# Designing a minibinder for a bis(5'-nucleosyl)-tetraphosphatase

The target is an asymmetrical bis(5'-nucleosyl)-tetraphosphatase, or possibly one domain of it, from an unclassified Candidatus Saccharibacteria organism. The binder is a 71-residue miniprotein.

Target sequence: MEAVFDYSYGVIPLWQETEHPQILLVQHNAGHWSFPKGHPEAGETPVQTAKRELEEETGVVNVTLQETPSFKQQYTFSRNGALHHKTVTYFPAWLRDRGVSVDPEEICQHRWARPQQARELLRFQGQSNPALEAFLSWWYGASAGNTT

Starting binder: MSERERELRRQFIAAIEFALAFVEDPNLPIEVWAEDPETGKPFLYLYAENAEELRELAEETIRRIREELAQ

Here is the predicted structure of the unmutated complex.
């Protein structure tokens, strides 16, 4: 059986007016919500890919992207007799303004979501999105049990 | 069971074994997705918090599937 490895890059786009983040999510025309993300073009770094995909999907260009930490989701699936392994890496990206103009050929709407709403929008069959949860743990500086 | 159903089960085993063999970060959650053969839509087949949990879930799941295939 053929094996395919796939790497995508995206951003967690952020706006902050309080101690809590607002997170820009997009709804694809197929119906699911996600962070802006996509595949690298020839010669792109992960950061370049993430910034380009943010612009293509949302029109956002004026950002400060943070390479460290990054947040990942990894998964496998079988399709058409091939095994796929996919890793998506997300970088926090701080927006300088909230203007968004989605690409209607791919994206039907966008949402500035507070953390709980982001959990609901990104939930897949009862499971929270692992990249979102890692991001929120980092944002609030907490570990399970508040050990420090 | 039909040969289509048997082949689907063999594909599930292969996907699980592939996930075990190619865990990129053992401390991150691992998702194993499958496709509904009638609709083509993806669904979450297994979810593990880390590689250790994936190994435990995979062992039990593969054993169950192999028992079904042996009939």
């Amino acid at each position: 059986m053929e094996a395919v490895f796939d790497y995508s890059y995206g951003v967690i786009p952020l706006w902050q007016e309080t101690e809590h983040p607002q997170i820009l999510l997009v709804q694809h025309n197929a119906g699911h919500w996600s962070f802006p993300k996509g595949h690298p073009e020839a010669g792109e770094t992960p950061v370049q890919t993430a910034k380009r995909e943010l612009e293509e999907e949302t029109g956002v260009v004026n950002v400060t992207l943070q390479e460290t930490p990054s947040f990942k989701q990894q998964y496998t699936f079988s399709r058409n007799g091939a095994l796929h392994h996919k890793t998506v890496t997300y970088f926090p990206a701080w927006l300088r303004d909230r203007g968004v103009s989605v690409d209607p050929e791919e994206i039907c709407q966008h949402r500035w979501a507070r953390p709980q709403q982001a959990r609901e929008l990104l939930r897949f069959q009862g499971q929270s999105n692992p990249a979102l949860e890692a991001f929120l743990s980092w944002w609030y500086g907490a570990s399970a049990g508040n050990t420090t | 069971m039909s040969e289509r159903e048997r082949e689907l089960r063999r594909q599930f085993i292969a996907a699980i074994e592939f996930a075990l063999a190619f865990v990129e970060d053992p401390n991150l959650p691992i998702e194993v997705w499958a496709e509904d053969p009638e609709t083509g839509k993806p669904f979450l087949y297994l979810y593990a918090e880390n590689a250790e949990e994936l190994r435990e879930l995979a062992e039990e799941t593969i054993r169950r599937i192999r028992e079904e295939l042996a009939q």

The target's site includes strand residues K72 to R79, further strand residues such as F5 and H85, a loop bearing F124, Q125 and Q127, and helical P130. All structures and outcomes are computed rather than measured, with effects judged by comparing predicted interfaces. Each candidate is made from, and compared with, the best design so far, called the current lead.

## 1. W33V

What does W33V, in the binder's first strand, do?

It is predicted to boost binding greatly, and the candidate becomes the current lead. The starting design cannot be placed reliably on the target, whereas V33 forms a backbone hydrogen bond with target T76 and rests against target F124. The bulky tryptophan may have kept the two strands from pairing.

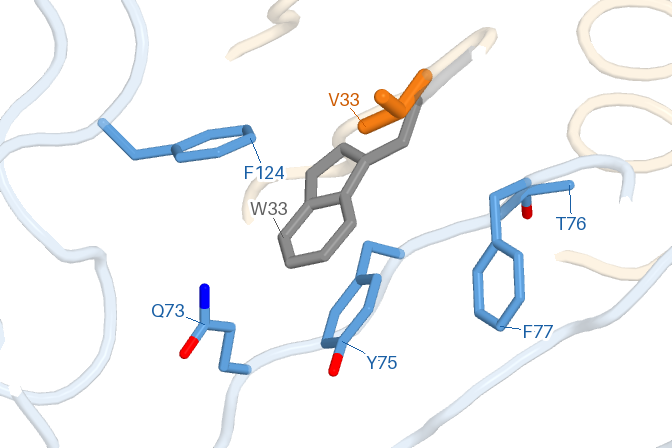
W33V near target Y75, T76 and F124, with the old side chain gray, the new one orange and target residues blue. Dashes in these pictures mark polar contacts in a single prediction; the discussion ignores those that don't recur across predictions.

## 2. E31R

How does E31R, on the same strand, fare?

This candidate ranks far worse and is dropped. E31 hydrogen-bonds to target Q73, pairs its backbone with target Q74 and T76, and lies against target Y75 and P130. With the longer, oppositely charged arginine, the binder has no dependable placement, so the specific cause is unclear.

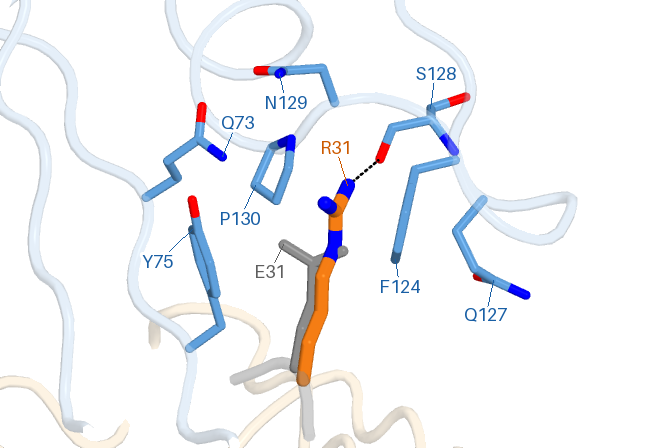
E31R beside target Q73, Y75 and P130.

## 3. I30A

What follows from I30A, at the start of that strand?

The candidate is expected to be a stronger binder and takes over as the current lead. I30 leans on target Q74, which A30 only grazes, and binder L28 takes up contact there. Binder D25 loses a hydrogen bond to Q74, and V33 leaves target F124. A smaller side chain may let the neighboring loop settle better.

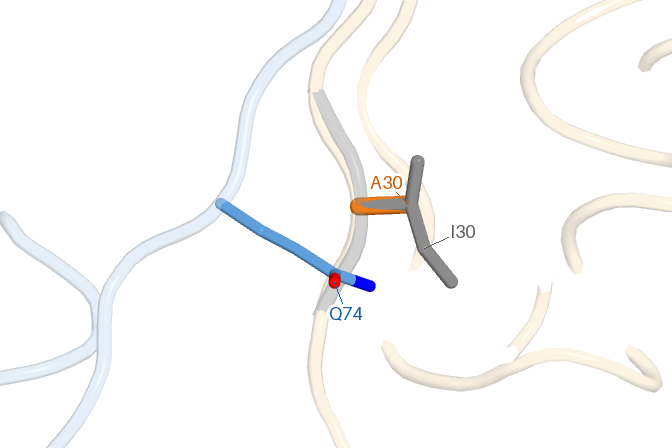
I30A beside target Q74.

## 4. E31Q

Does E31Q, which removes a charge, matter?

Predicted binding is about unchanged, so the current lead stays. Q31 keeps the hydrogen bond to target Q73 and the contacts with target Y75 and T76. It adds contact with target P130 but loses backbone pairing with target Q74. The negative charge appears dispensable.

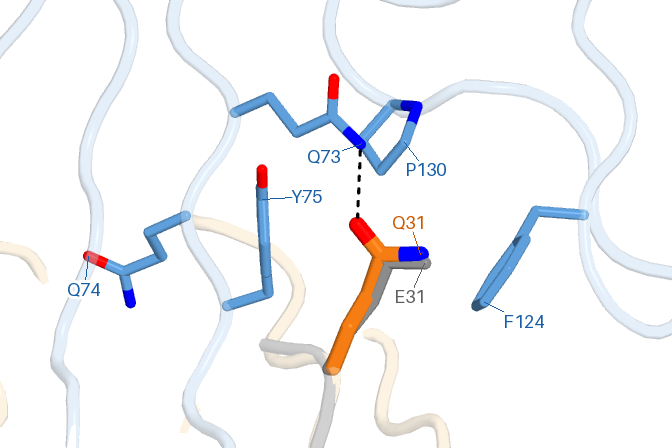
E31Q beside target Q73, Q74 and Y75.

## 5. A14I and Y45F

How do A14I in the first helix and Y45F in the second strand fare together?

The pair is predicted to impair binding and is set aside. I14 keeps alanine's contact with target M1 but loses target L83. F45, like tyrosine, meets target F124, Q125 and Q127. Binder F18 and A19 leave target T76, while Q11 and V33 gain contacts. The helix may have shifted, but neither mutation can be singled out.

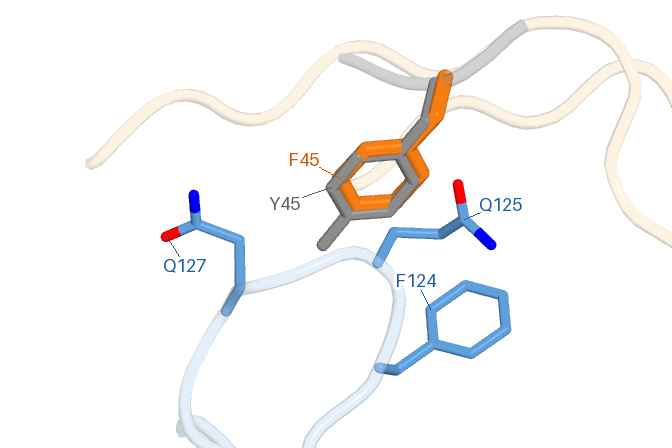
Y45F beside target F124, Q125 and Q127.

## 6. Y45S

What happens with Y45S?

The candidate is predicted to bind much more weakly and is discarded. Y45 spreads over target F124, Q125 and Q127, while serine scarcely reaches Q125. Binder E31 also loses its bonds to target Q73 and Q74, although new backbone bonds form with target S78. A hydroxyl alone seems a poor substitute for the ring.

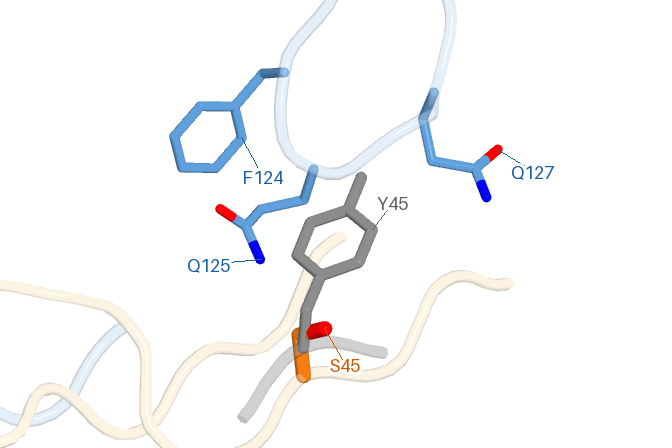
Y45S beside target F124, Q125 and Q127.

## 7. A14L

What does A14L do to the binder's first helix contact?

It ranks about level with the current lead, which is retained. Alanine touches target M1 and L83, whereas leucine touches only M1. The extra hydrophobic bulk brings no evident benefit.

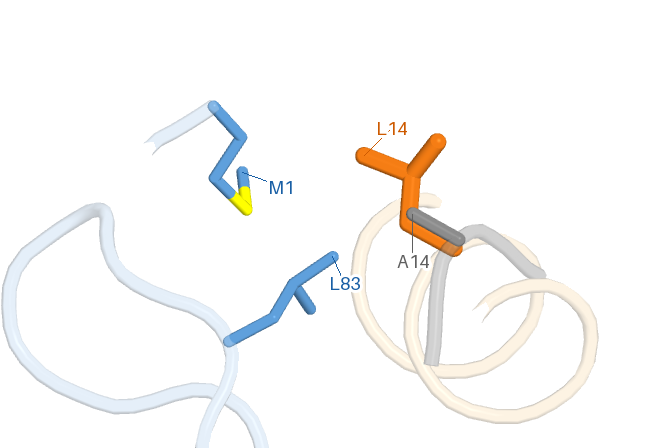
A14L beside target M1 and L83.

## 8. F22H and V33A

What comes of combining F22H in the first helix with V33A in the first strand?

Together they are predicted to improve binding greatly, giving a new current lead. H22 keeps phenylalanine's contact with target F5 and trades packing on target H85 for a hydrogen bond involving the backbone. A33 keeps the backbone bond to target T76, adds one to target S78 and nestles against target Y75.

Binder E35 gains a hydrogen bond to target Y75, contact with F77 and backbone pairing with S78. A small residue at 33 may let the strands close along a longer stretch, though the credit cannot be divided between the mutations.

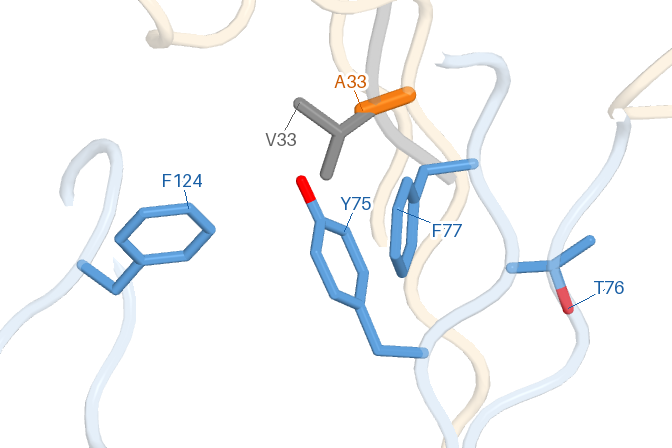
V33A beside target Y75, T76 and F77.

## 9. Y45K

Can Y45K supply what the tyrosine does?

It ranks far worse and is not kept. Lysine merely brushes target Q125, giving up the ring's contacts with F124 and Q127. Binder H22 loses its bond to target H85, and A33 and E35 lose target Y75. As with serine, the missing flat surface seems to unsettle the wider interface.

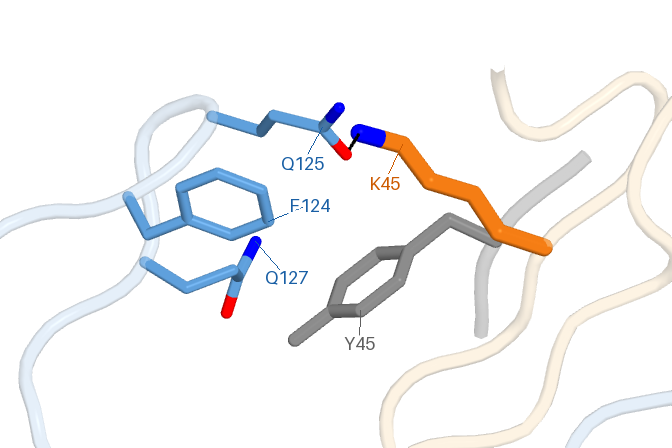
Y45K beside target F124, Q125 and Q127.

## 10. A33L

What is the effect of A33L?

The mutation is predicted to diminish binding, so alanine stays. L33 preserves backbone pairing with target T76 and S78 but touches target F77 instead of Y75. Binder E35 loses its bonds to target Y75 and S78, and H22 its bond to target H85. This suggests limited room, consistent with the tryptophan and valine results.

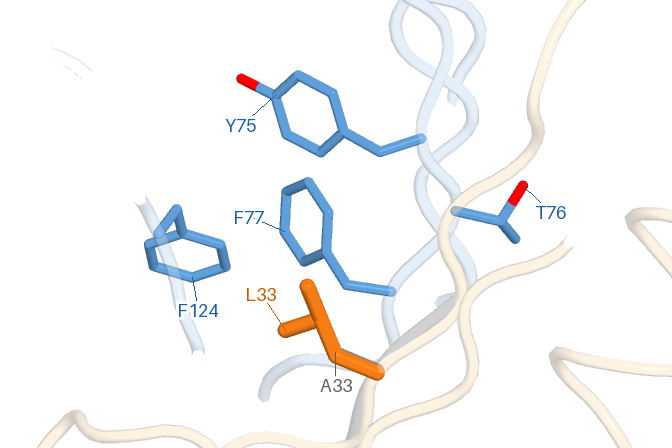
A33L beside target Y75, T76 and F77.

## 11. E31R

How does E31R fare in the current lead, which now carries A30, H22 and A33?

This time predicted binding hardly changes, and the current lead stands. R31 loses the bond to target Q73 but hydrogen-bonds to the backbone of target Q74, and keeps target Y75, T76 and P130. Binder Y45 loses target Q127. The longer strand pairing may now absorb a mutation that the earlier design could not.

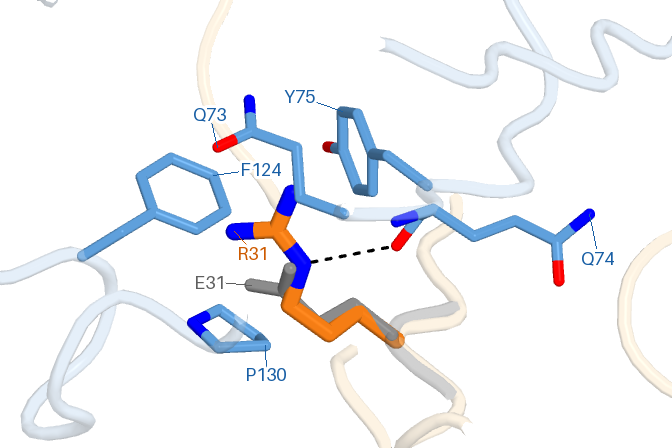
E31R beside target Q73, Q74, Y75 and P130.

## 12. E35S

What does E35S, farther along the first strand, do?

The candidate is expected to be a much weaker binder and is dropped. E35 hydrogen-bonds to target Y75, lies against F77, pairs with the S78 backbone and forms a salt bridge with R79. Serine, short and neutral, makes only glancing contact with S78. Binder H22, A33 and P42 also lose contacts, suggesting that the glutamate anchors its surroundings.

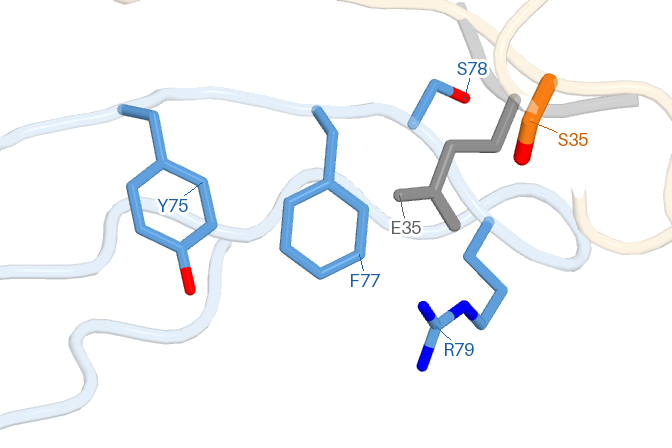
E35S beside target Y75, F77, S78 and R79.

## 13. E31I

How does position 31 respond to E31I?

Predicted binding is sharply impaired, and glutamate remains. I31 keeps target Y75, T76 and P130 but loses the bonds to Q73 and Q74. Binder H22 loses its bond to target H85, and A33 and E35 lose target Y75. Unlike glutamine or arginine, isoleucine is branched near the backbone and has no polar tip, and either feature could be responsible.

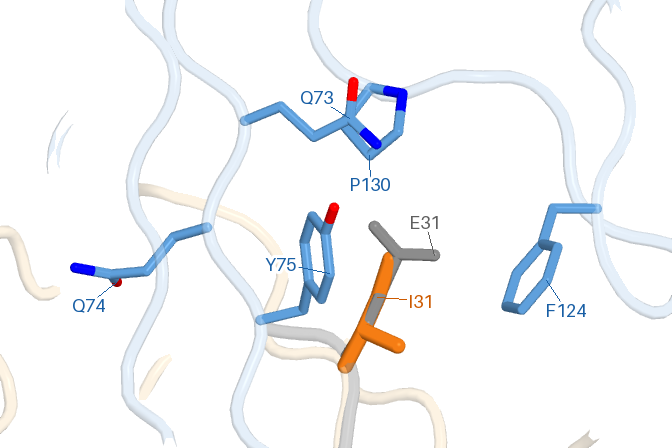
E31I beside target Q73, Q74, Y75 and P130.

## 14. V32A

What about V32A, in the middle of the first strand?

It ranks worse, leaving the current lead in place. Both side chains make only slight contact with target T76, so direct contacts explain little, though binder E35 loses its bond to target Y75. Valine's greater preference for strands may help hold the binder's shape.

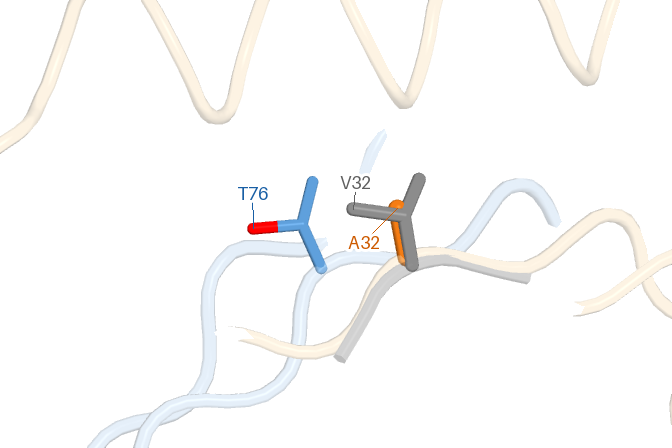
V32A beside target T76.

## 15. A14L

What does A14L do now that H22 and A33 are present?

Again no real change in binding is predicted, and alanine is kept. Leucine retains the contact with target L83 and adds target M1. An extra contact need not make a better design.

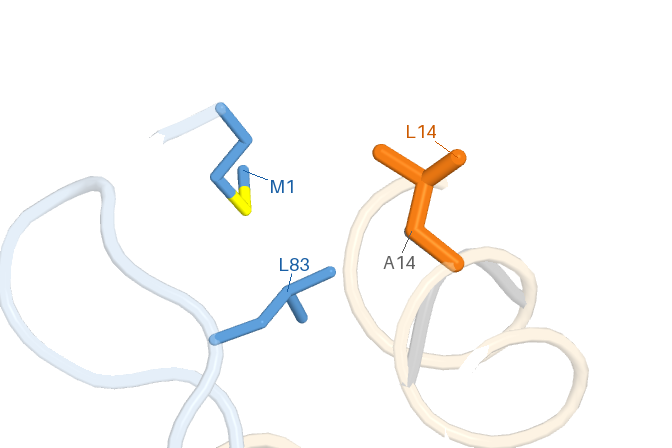
A14L beside target M1 and L83.

## 16. L28Y

How does L28Y, in the loop before the first strand, turn out?

The candidate is predicted to bind more weakly and is passed over. L28 sits against target K72 and Q74. Tyrosine keeps K72 but leaves Q74 for target F71 and A134, while binder H22 loses its bond to target H85. The larger ring may pull the loop out of position.

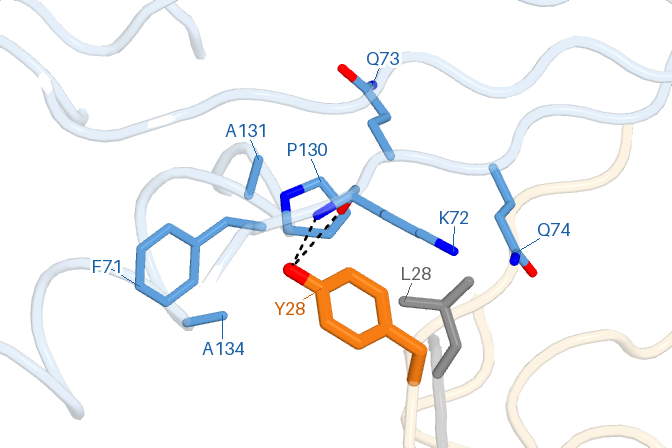
L28Y beside target F71, K72, Q74 and A134.

## 17. E35A and Y45I

What results from E35A in the first strand with Y45I in the second?

The pair ranks far worse and is discarded. No reliable complex is predicted, so neither E35's grip on target Y75 and F77 to R79 nor Y45's on the target's F124 loop has a clear replacement. Their shares cannot be separated, though other single mutations at each position are also predicted to weaken binding greatly.

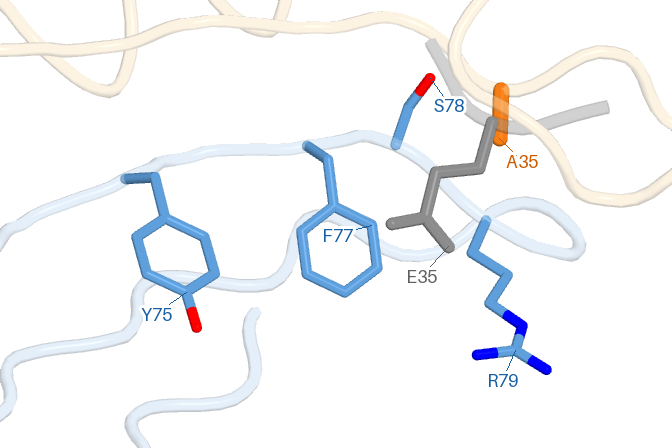
E35A beside target Y75, F77, S78 and R79.

## What this target wants from a binder

The best design is candidate 8, which carries F22H, I30A and W33A (by way of valine) and ranks far better than the start.

Final binder: MSERERELRRQFIAAIEFALAHVEDPNLPAEVAAEDPETGKPFLYLYAENAEELRELAEETIRRIREELAQ

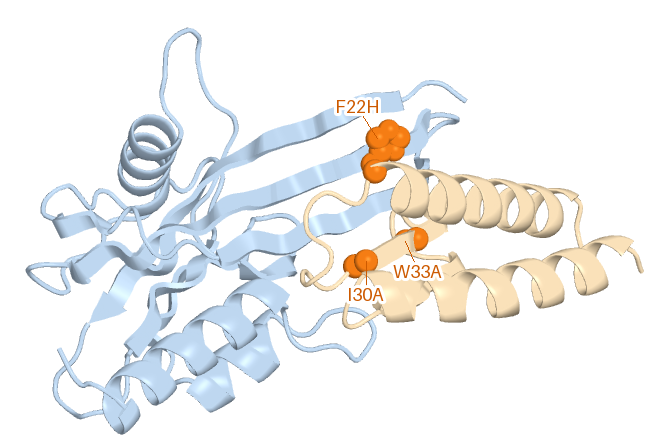
The final complex, with the target pale blue, the binder pale orange and side chains that differ from the start as orange spheres.

The predictions favor a binder strand that pairs with target Q74, T76 and S78 through positions 31, 33 and 35. Position 31 suits a long polar side chain, with glutamate and glutamine comparable and arginine tolerated only in the later design. Position 33 favors a small residue beside target Y75, and 35 a glutamate reaching target Y75 and R79. In support, the predictions prefer alanine at 30, valine at 32 and leucine at 28.

Tyrosine is favored at binder position 45, covering target F124, Q125 and Q127. On the helix, binder F18 contacts target A3, F5, T76, L83 and H85, and H22 meets F5 and H85, although F18 is never varied and H22 never tested alone. Leucine at 14 offers no predicted gain.

The predictions argue against bulk at binder positions 28 and 33, isoleucine at 31, shortening E35, and replacing the ring at 45 with a small or flexible side chain.